The target is a sulfurtransferase from Gammaproteobacteria.

Target sequence: MSSVMPPRNNEGFLEDPMLWSPAVAEQIASESGITLTEAHWEIIHMLRDFYAEHEMAPPAARFFVKAVKQAFGEEKGNSIYLMQLFPGTSAVKVACRIAGLPRPTNCL

Starting minibinder sequence: SSEERLKTYNRIVDNLYALLKRIAKERPGHRRIQRLFRKFLYYYFKAKRKIKQGKTLKEVLDDLDEIVFYMEEIMAIVEQ

Backbone model:
């Protein structure tokens, strides 16, 4: 029985998405100074649902934005909104890392 | 409201412009950063023109997406 962070690769992505939990998400987010709010959680759960359905993370930023737009509309499905929630060099990478998903395949 | 969100987003892209202008100025011989910065500028000024014209947030969102895309491309190079 372990309450410790599951194994992660060099870039901080979980090696096994099935070991993810909300507590893991909060720990990963705090490393980037992000406090998870309801706005974050709806995106995180959308990403987990996407992964469960497609067996992959969104492959690039444009697909991430499109998926959010389809789920929640254009007020949330835009790059500025998502950059505010998931600050860093790549919002899709930050979001997927927190959501415990594999690294998006078409991102640097 | 969407008007307040547009004002917030306008301030954010101005901050991105200031950041990327500094990065580009520090690297005048870096051809790929310079090309990406010109693409960023195209969409930045296109969005600014629309905002000055009183366009809605919906009418600017596609330009904002391009602005962030080219900013992320530049930052990925800088991180290397």
């Amino acid at each position: 029985m372990s309450s410790v962070m599951p194994p992660r690769n060099n870039e901080g992505f979980l090696e096994d998405p099935m070991l993810w939990s909300p507590a893991v998400a909060e720990q990963i987010a705090s490393e980037s100074g992000i406090t998870l709010t309801e706005a974050h959680w709806e995106i995180i759960h959308m990403l987990r649902d996407f992964y469960a359905e497609h067996e992959m993370a969104p492959p690039a930023a444009r697909f991430f934005v499109k998926a959010v737009k389809q789920a929640f509309g254009e007020e949330k499905g835009n790059s500025i909104y998502l950059m505010q929630l998931f600050p860093g060099t790549s919002a899709v990478k930050v979001a997927c890392r927190i959501a415990g998903l594999p690294r998006p395949t078409n991102c640097l | 409201s969407s008007e307040e969100r547009l004002k917030t987003y306008n301030r954010i892209v101005d901050n991105l412009y200031a950041l990327l202008k500094r990065i580009a100025k520090e690297r005048p011989g870096h051809r790929r950063i310079q090309r990406l910065f010109r693409k960023f500028l195209y969409y930045y000024f296109k969005a600014k023109r629309k905002i000055k014209q009183g366009k809605t947030l919906k009418e600017v969102l596609d330009d904002l997406d391009e602005i962030v895309f080219y900013m992320e491309e530049i930052m990925a190079i800088v991180e290397q």

Every structure and every effect on binding described here comes from computation, not experiment.

## Mutant 1: positions 12, 66 and 72

Ile12Val, Glu66Leu and Glu72Arg enter the binder together. Originally, Ile12 rests against target Ile80 and Gln84, Glu66 forms a salt bridge with target Arg62, and Glu72 touches target Thr89 while hydrogen-bonding to the target backbone at Ala91. The result is predicted to bind far more loosely than the starting design, which is kept. It has no reliable modelled position on the target, and no single replacement can be blamed.

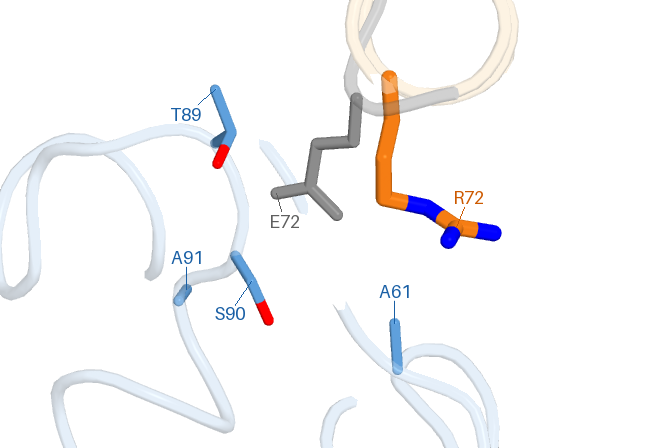
Glu72Arg, with the old side chain in gray, the new one in orange, and target Ala61, Thr89, Ser90 and Ala91 in blue. Only one of the repeated predictions is pictured each time, with dashes for its possible hydrogen bonds; the description keeps to bonds found in a majority of the models.

## Mutant 2: position 9

Tyr9Leu removes a ring in the binder's first helix that lies against target Ile80. Placed in the starting design, it shifts predicted binding sharply for the worse. No dependable bound arrangement emerges. Leucine is hydrophobic too, so tyrosine's reach, flat shape or hydroxyl may be what matters.

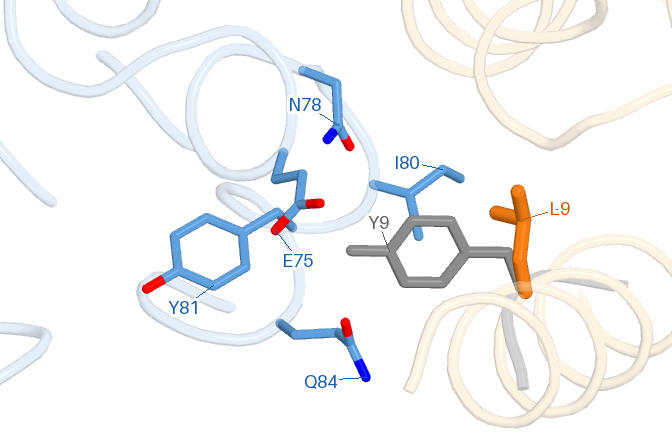
Tyr9Leu, overlaid on the earlier design's pose, near target Asn78, Ile80 and Tyr81.

## Mutant 3: position 69

Phe69Asp puts a small acid in the binder's third helix, where the phenyl ring leans on target Arg62. This mutant loses predicted affinity. Asp69 only grazes target Ala61 and Ser79. An acid might seem a natural partner for arginine, but aspartate is probably too short to replace the ring's broad contact.

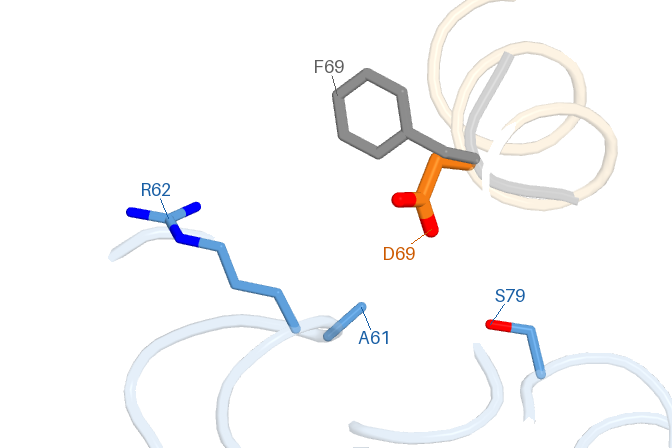
Phe69Asp beside target Ala61, Arg62 and Ser79.

## Mutant 4: position 66

Glu66Asp shortens the acid that pairs with target Arg62 by one carbon. For modelled binding, the replacement is harmful. Asp66 makes no lasting target contact, and binder Phe69 also loses its hold on Arg62. Glutamate's extra length may both permit the salt bridge and keep the arginine against the ring.

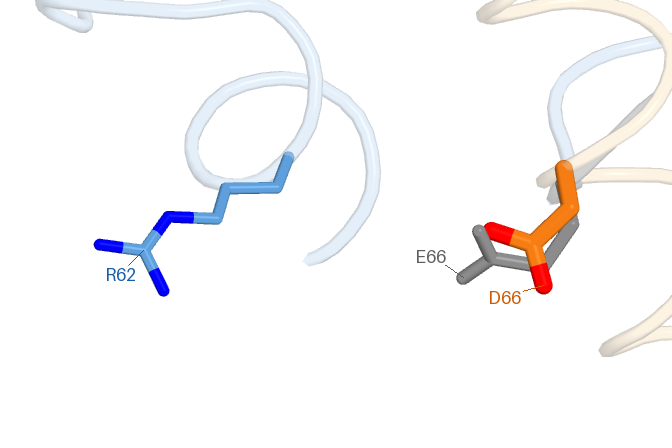
Glu66Asp with target Arg62.

## Mutant 5: position 72

Glu72Arg now appears alone, reversing the charge of the residue that meets target Thr89 and the Ala91 backbone. Predicted affinity falls steeply. Arg72 still touches Thr89 and hydrogen-bonds to its backbone, but the Ala91 bond is gone. Binder Asp65 no longer packs against target Ser79, and binder Glu66 and Phe69 both lose target Arg62. Arginine's side chain cannot accept a hydrogen bond from a backbone NH as glutamate can, and its bulk may displace the helix.

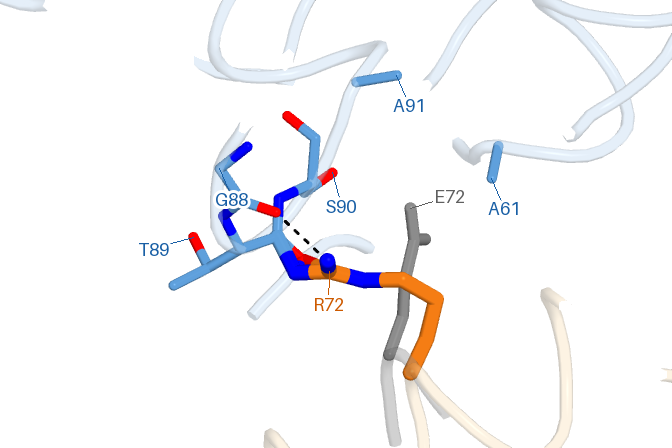
Glu72Arg among target Gly88, Thr89, Ser90 and Ala91.

## Mutant 6: position 5

Arg5Trp replaces a first-helix arginine that lies along target Glu75 and forms a salt bridge with it. The resulting binder is predicted to be much looser than the starting design. Its placement on the target is uncertain, but losing the positive charge beside an acid is a plausible cause.

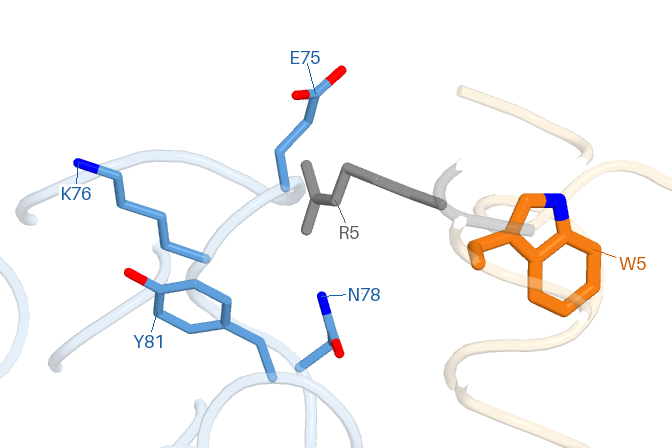
Arg5Trp near target Glu75, Lys76, Asn78 and Tyr81.

## Mutant 7: position 13

Val13Ile adds one carbon to a side chain that just brushes target Ile80. It leaves computed binding about where it was and is not carried forward. Ile13 makes the same glancing contact, while binder Arg5 stops packing against target Glu75. Position 13 seems too peripheral for so small an addition to help.

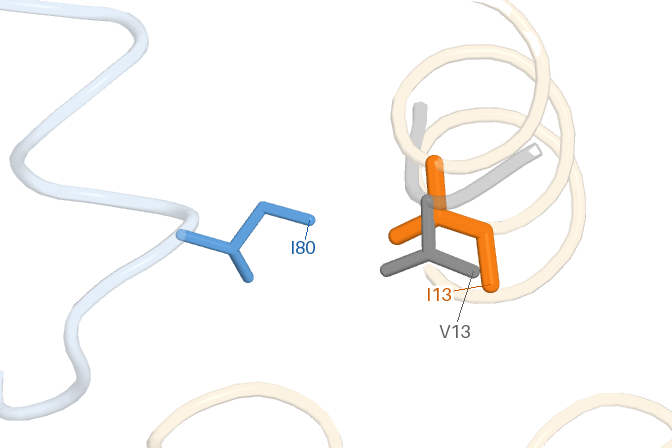
Val13Ile with target Ile80.

## Mutant 8: positions 66, 69 and 72

Glu66Ile and Phe69His change both partners of target Arg62, while Glu72Lys changes the partner of target Thr89 and Ala91. The mutant loses a great deal of predicted affinity. No trustworthy complex is modelled. Each position has already proved sensitive alone, so all three replacements may contribute.

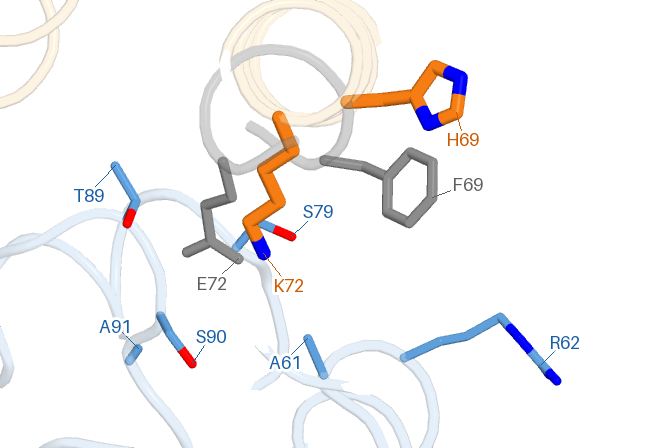
Glu72Lys and Phe69His near target Arg62, Thr89 and Ala91.

## Mutant 9: positions 64, 65 and 71

Leu64Lys, Asp65Asn and Met71Arg arrive together. Leu64 sits against target Ile80, Asp65 hydrogen-bonds to the side chain and backbone of target Ser79, and Met71 skims target Met83. The combination is very harmful to predicted binding. The binder finds no convincing placement. Putting charges beside hydrophobic residues could be costly, as could weakening the Ser79 bonds, but these effects cannot be separated.

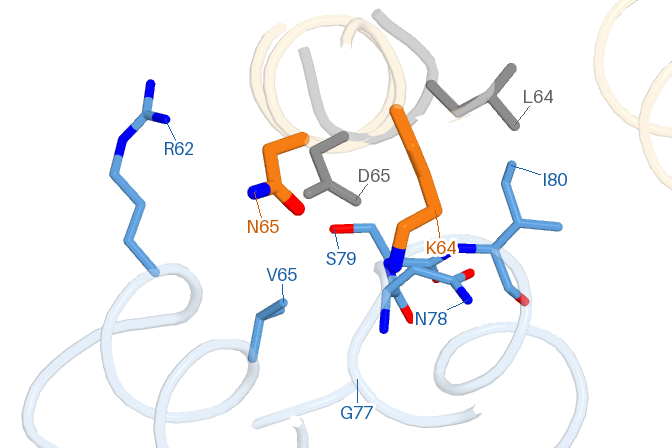
Asp65Asn and Leu64Lys, overlaid on the earlier design's pose, near target Asn78, Ser79 and Ile80.

## Mutant 10: position 5

Arg5His exchanges the salt-bridge partner of target Glu75 for a shorter, mostly neutral residue. Computed affinity decreases greatly. His5 still touches Glu75 and hydrogen-bonds to it, but the salt bridge disappears, as does the distant bond from binder Glu79 to target Thr89. Together with Arg5Trp, this suggests that the site needs a long, positive side chain.

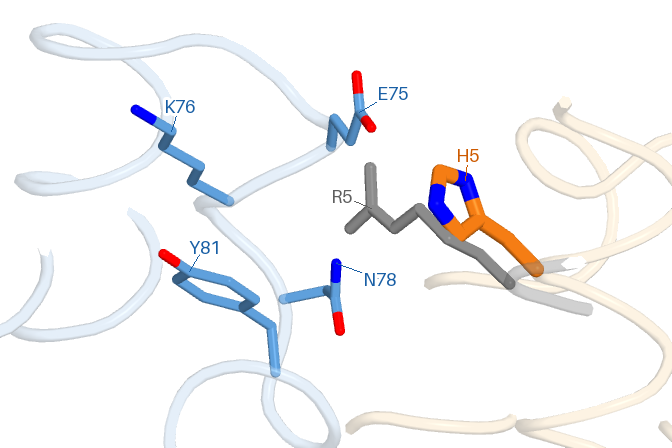
Arg5His near target Glu75, Lys76, Asn78 and Tyr81.

## Mutant 11: position 72

Glu72Gln keeps the size of the residue facing target Thr89 and Ala91 but removes its charge. The prediction is a looser binder than the starting design, still the best design so far. Gln72 stays against Thr89 without bonding to the Ala91 backbone, probably because a neutral amide is a weaker hydrogen-bond acceptor than a carboxylate.

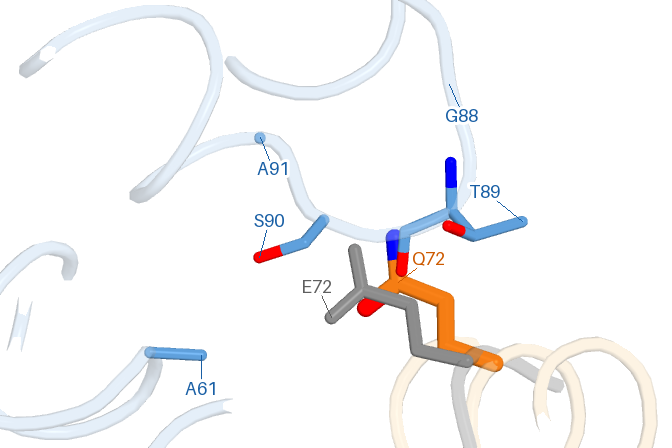
Glu72Gln among target Gly88, Thr89, Ser90 and Ala91.

## Mutant 12: position 8

Thr8Glu lengthens a first-helix residue that hardly reaches target Gln84. The replacement shifts predicted binding favorably, and this mutant becomes the best design so far. Glu8 hydrogen-bonds to Gln84, likely because the longer side chain brings an acceptor within range of the glutamine's amide.

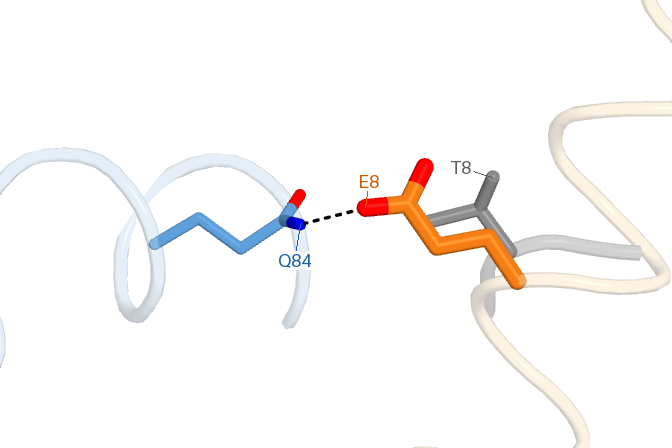
Thr8Glu with target Gln84.

## Mutant 13: positions 5, 22 and 61

Arg5Ile, Arg22Glu and Leu61Ile are made in the Glu8 design. There, Arg5 holds target Glu75 through packing, a salt bridge and a bond to its backbone. Arg22 has no stable target contact, and Leu61 lies against target Glu74 and Asn78. The mutant suffers a large loss of predicted affinity. Ile61 keeps both neighbors and Glu22 stays out of contact, but Ile5 scarcely meets Glu75. Position 5 is the likeliest cause, though it is not isolated here.

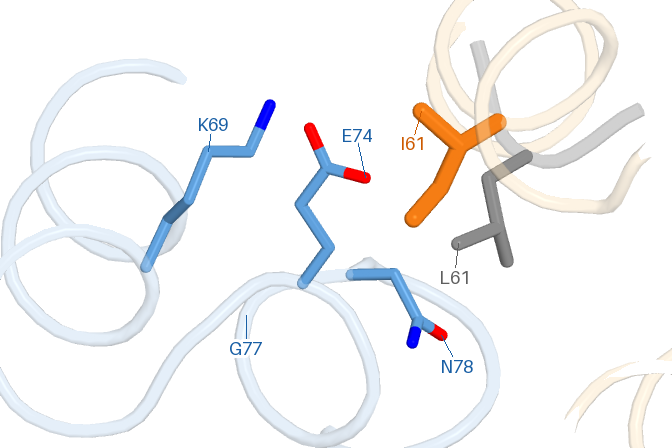
Leu61Ile near target Lys69, Glu74, Gly77 and Asn78.

## Mutant 14: positions 58, 69 and 79

Lys58Gln, Phe69Lys and Glu79Arg alter the third helix, where Lys58 touches target Glu74, Phe69 covers target Arg62, and Glu79 hydrogen-bonds to target Thr89. Together they do severe harm to modelled binding. Gln58 retains its contact and Arg79 still bonds to Thr89, but Lys69 finds no steady partner. The binder also loses its links from Glu66 to target Arg62, Glu72 to target Ala91 and Met75 to target Thr89. Repulsion between the new lysine and Arg62 may help unseat the helix.

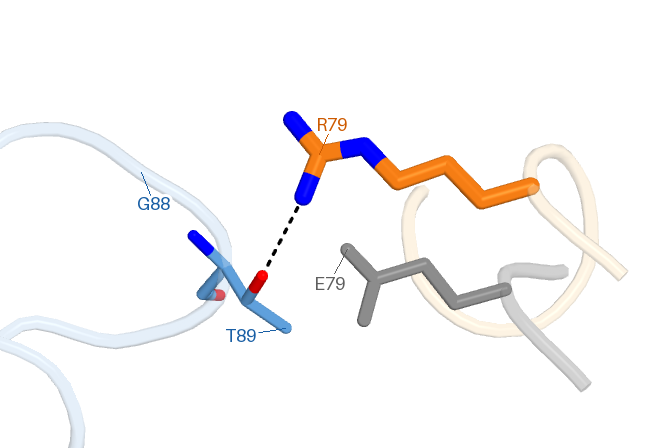
Glu79Arg with target Gly88 and Thr89.

## Mutant 15: positions 64, 72 and 76

Leu64Tyr, Glu72Asn and Ala76Leu are combined. In the best design so far, Leu64 meets target Ile80, Glu72 engages target Thr89, Ser90 and Ala91, and Ala76 touches target Leu108. Predicted affinity is roughly maintained, and the replacements are not kept. Tyr64 stays on Ile80, Asn72 only brushes Thr89, Leu76 has no lasting contact, and binder Met75 leaves Thr89. These losses do not explain an unchanged result. Perhaps the ring at position 64 offsets them.

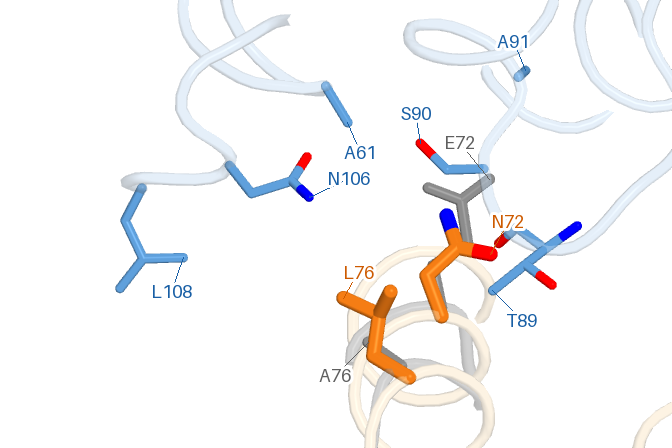
Glu72Asn and Ala76Leu near target Thr89, Ser90, Ala91 and Leu108.

## Mutant 16: positions 8, 64 and 72

Glu8Arg, Leu64Glu and Glu72Asp change the respective partners of target Gln84, Ile80 and the stretch from Thr89 to Ala91. The resulting binder is expected to be far looser than the best design so far. Its bound position cannot be assigned with confidence. An acid against hydrophobic Ile80 is one suspect, and disruption of the hydrogen bonds from binder positions 8 and 72 is another.

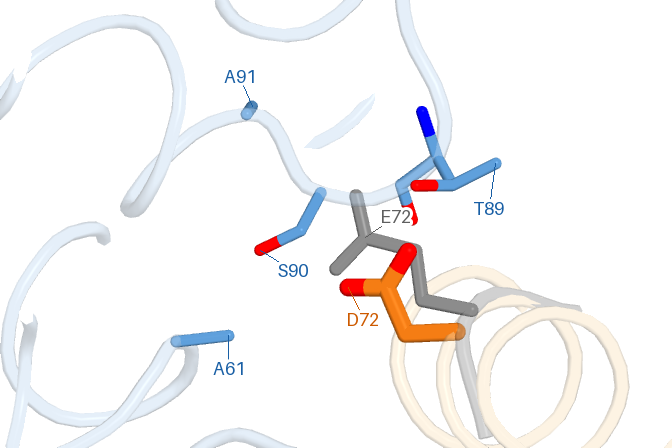
Glu72Asp, overlaid on the earlier design's pose, near target Thr89, Ser90 and Ala91.

## Mutant 17: position 64

Leu64Phe swaps the leucine on target Ile80 for an aromatic residue. Placed in the best design so far, it improves predicted binding and is carried forward with Glu8. Phe64 has the same partner, so no new contact accounts for the gain. The broader ring may cover Ile80 more fully, which would fit the compensation suspected for Tyr64.

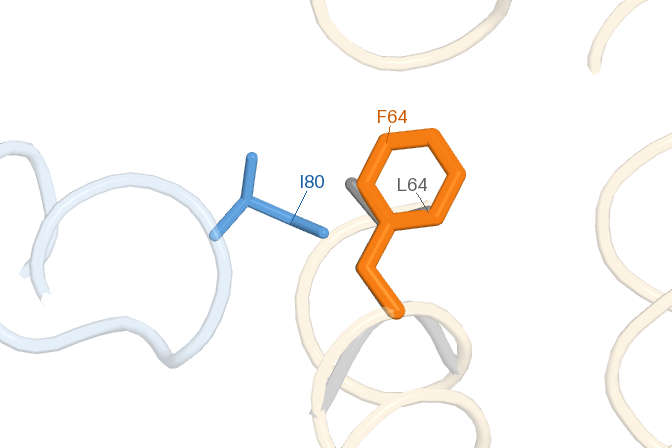
Leu64Phe with target Ile80.

## Mutant 18: positions 12, 64 and 72

Ile12Arg and Glu72Ala accompany the reversal Phe64Leu. Ile12 touches target Ile80 and Gln84, Phe64 also rests on Ile80, and Glu72 holds the target from Thr89 to Ala91. This mutant loses heavily in computed affinity and is set aside. Leu64 still meets Ile80, but Arg12 keeps only Gln84, and Ala72 hardly reaches Thr89. Poorer coverage of Ile80 and the missing Ala91 bond probably add to the cost of giving up the ring.

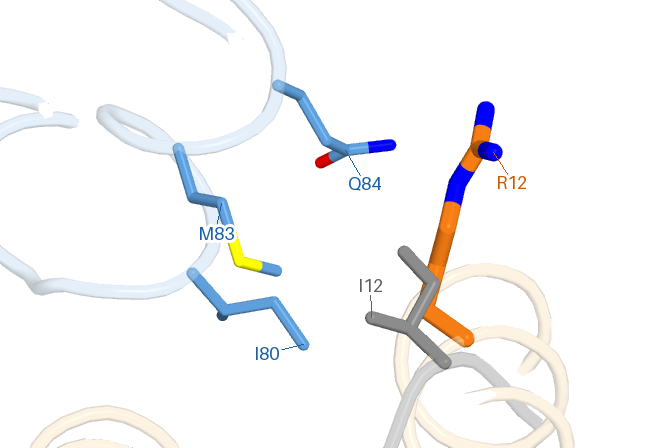
Ile12Arg near target Ile80, Met83 and Gln84.

## Mutant 19: positions 30, 36 and 71

His30Asn, in a binder loop, and Leu36Ala, in the second helix, change residues with no stable target contact. They come with Met71Tyr, where the methionine lightly brushes target Met83. For predicted binding the set is beneficial, and all three are kept. Tyr71 settles against Met83, the backbone of binder Phe64 gains a hydrogen bond to target Ser79, and binder Phe69 now also meets target Ala61 and Val65. Asn30 and Ala36 remain out of contact. Tyrosine offers the most direct explanation, but the other two could adjust how the helices sit, so the credit belongs to the set.

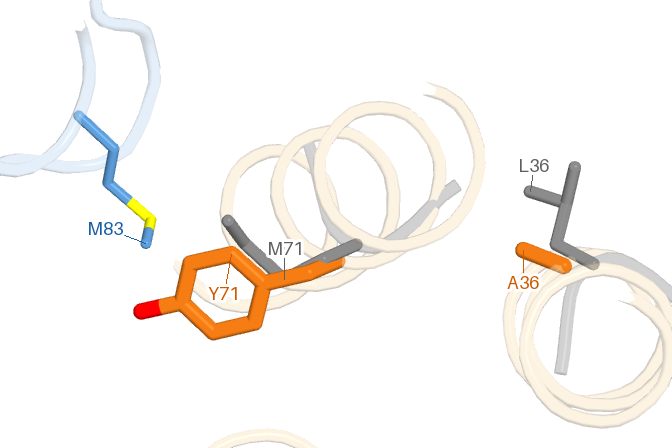
Met71Tyr and Leu36Ala, shown with target Met83.

## What the target wants

Mutant 19 is the best design overall, carrying Thr8Glu, His30Asn, Leu36Ala, Leu64Phe and Met71Tyr. It is predicted to bind far better than the starting design, and its interface is modelled with confidence.

Final sequence: SSEERLKEYNRIVDNLYALLKRIAKERPGNRRIQRAFRKFLYYYFKAKRKIKQGKTLKEVLDDFDEIVFYYEEIMAIVEQ

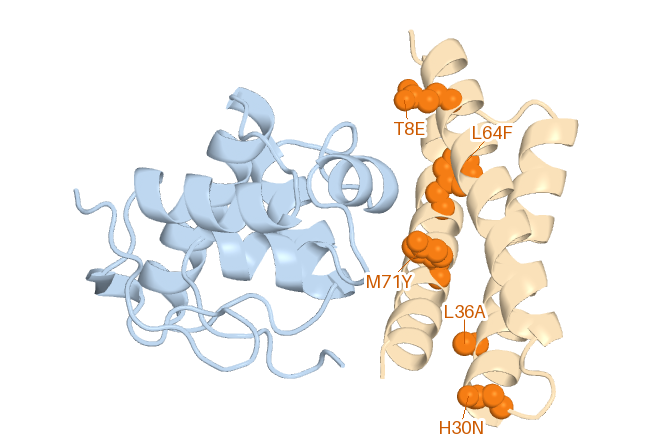
The whole final complex, with the target in pale blue, the binder in pale orange, and side chains that differ from the start as orange spheres.

The predictions favor a binder whose first and third helices surround target Ile80 and Met83 with hydrophobic side chains. Binder Tyr9, Ile12, Leu16, Phe64, Val68 and Tyr71 form this patch. An aromatic ring does better than leucine at positions 9 and 64, while the evidence for a ring at 71 comes only from a combined change.

Around that patch, they favor polar residues of suitable length and charge. Binder Arg5 pairs with target Glu75, binder Glu8 reaches target Gln84, and binder Glu66 holds target Arg62 alongside the ring of binder Phe69. Binder Glu72 bonds to the target backbone at Ala91 and outperforms both glutamine and arginine, although one mutant with asparagine there and two other replacements breaks even. Binder Asp65 and Glu79 bond to target Ser79 and Thr89, respectively, but neither is tested alone.

The predictions argue against removing the positive charge at binder position 5, shortening the acid at 66, trading the ring at 69 for a charged residue, or making 72 positive. Charges in the hydrophobic patch also look best avoided: every mutant that introduces one is predicted to bind far worse, though each carries other replacements too.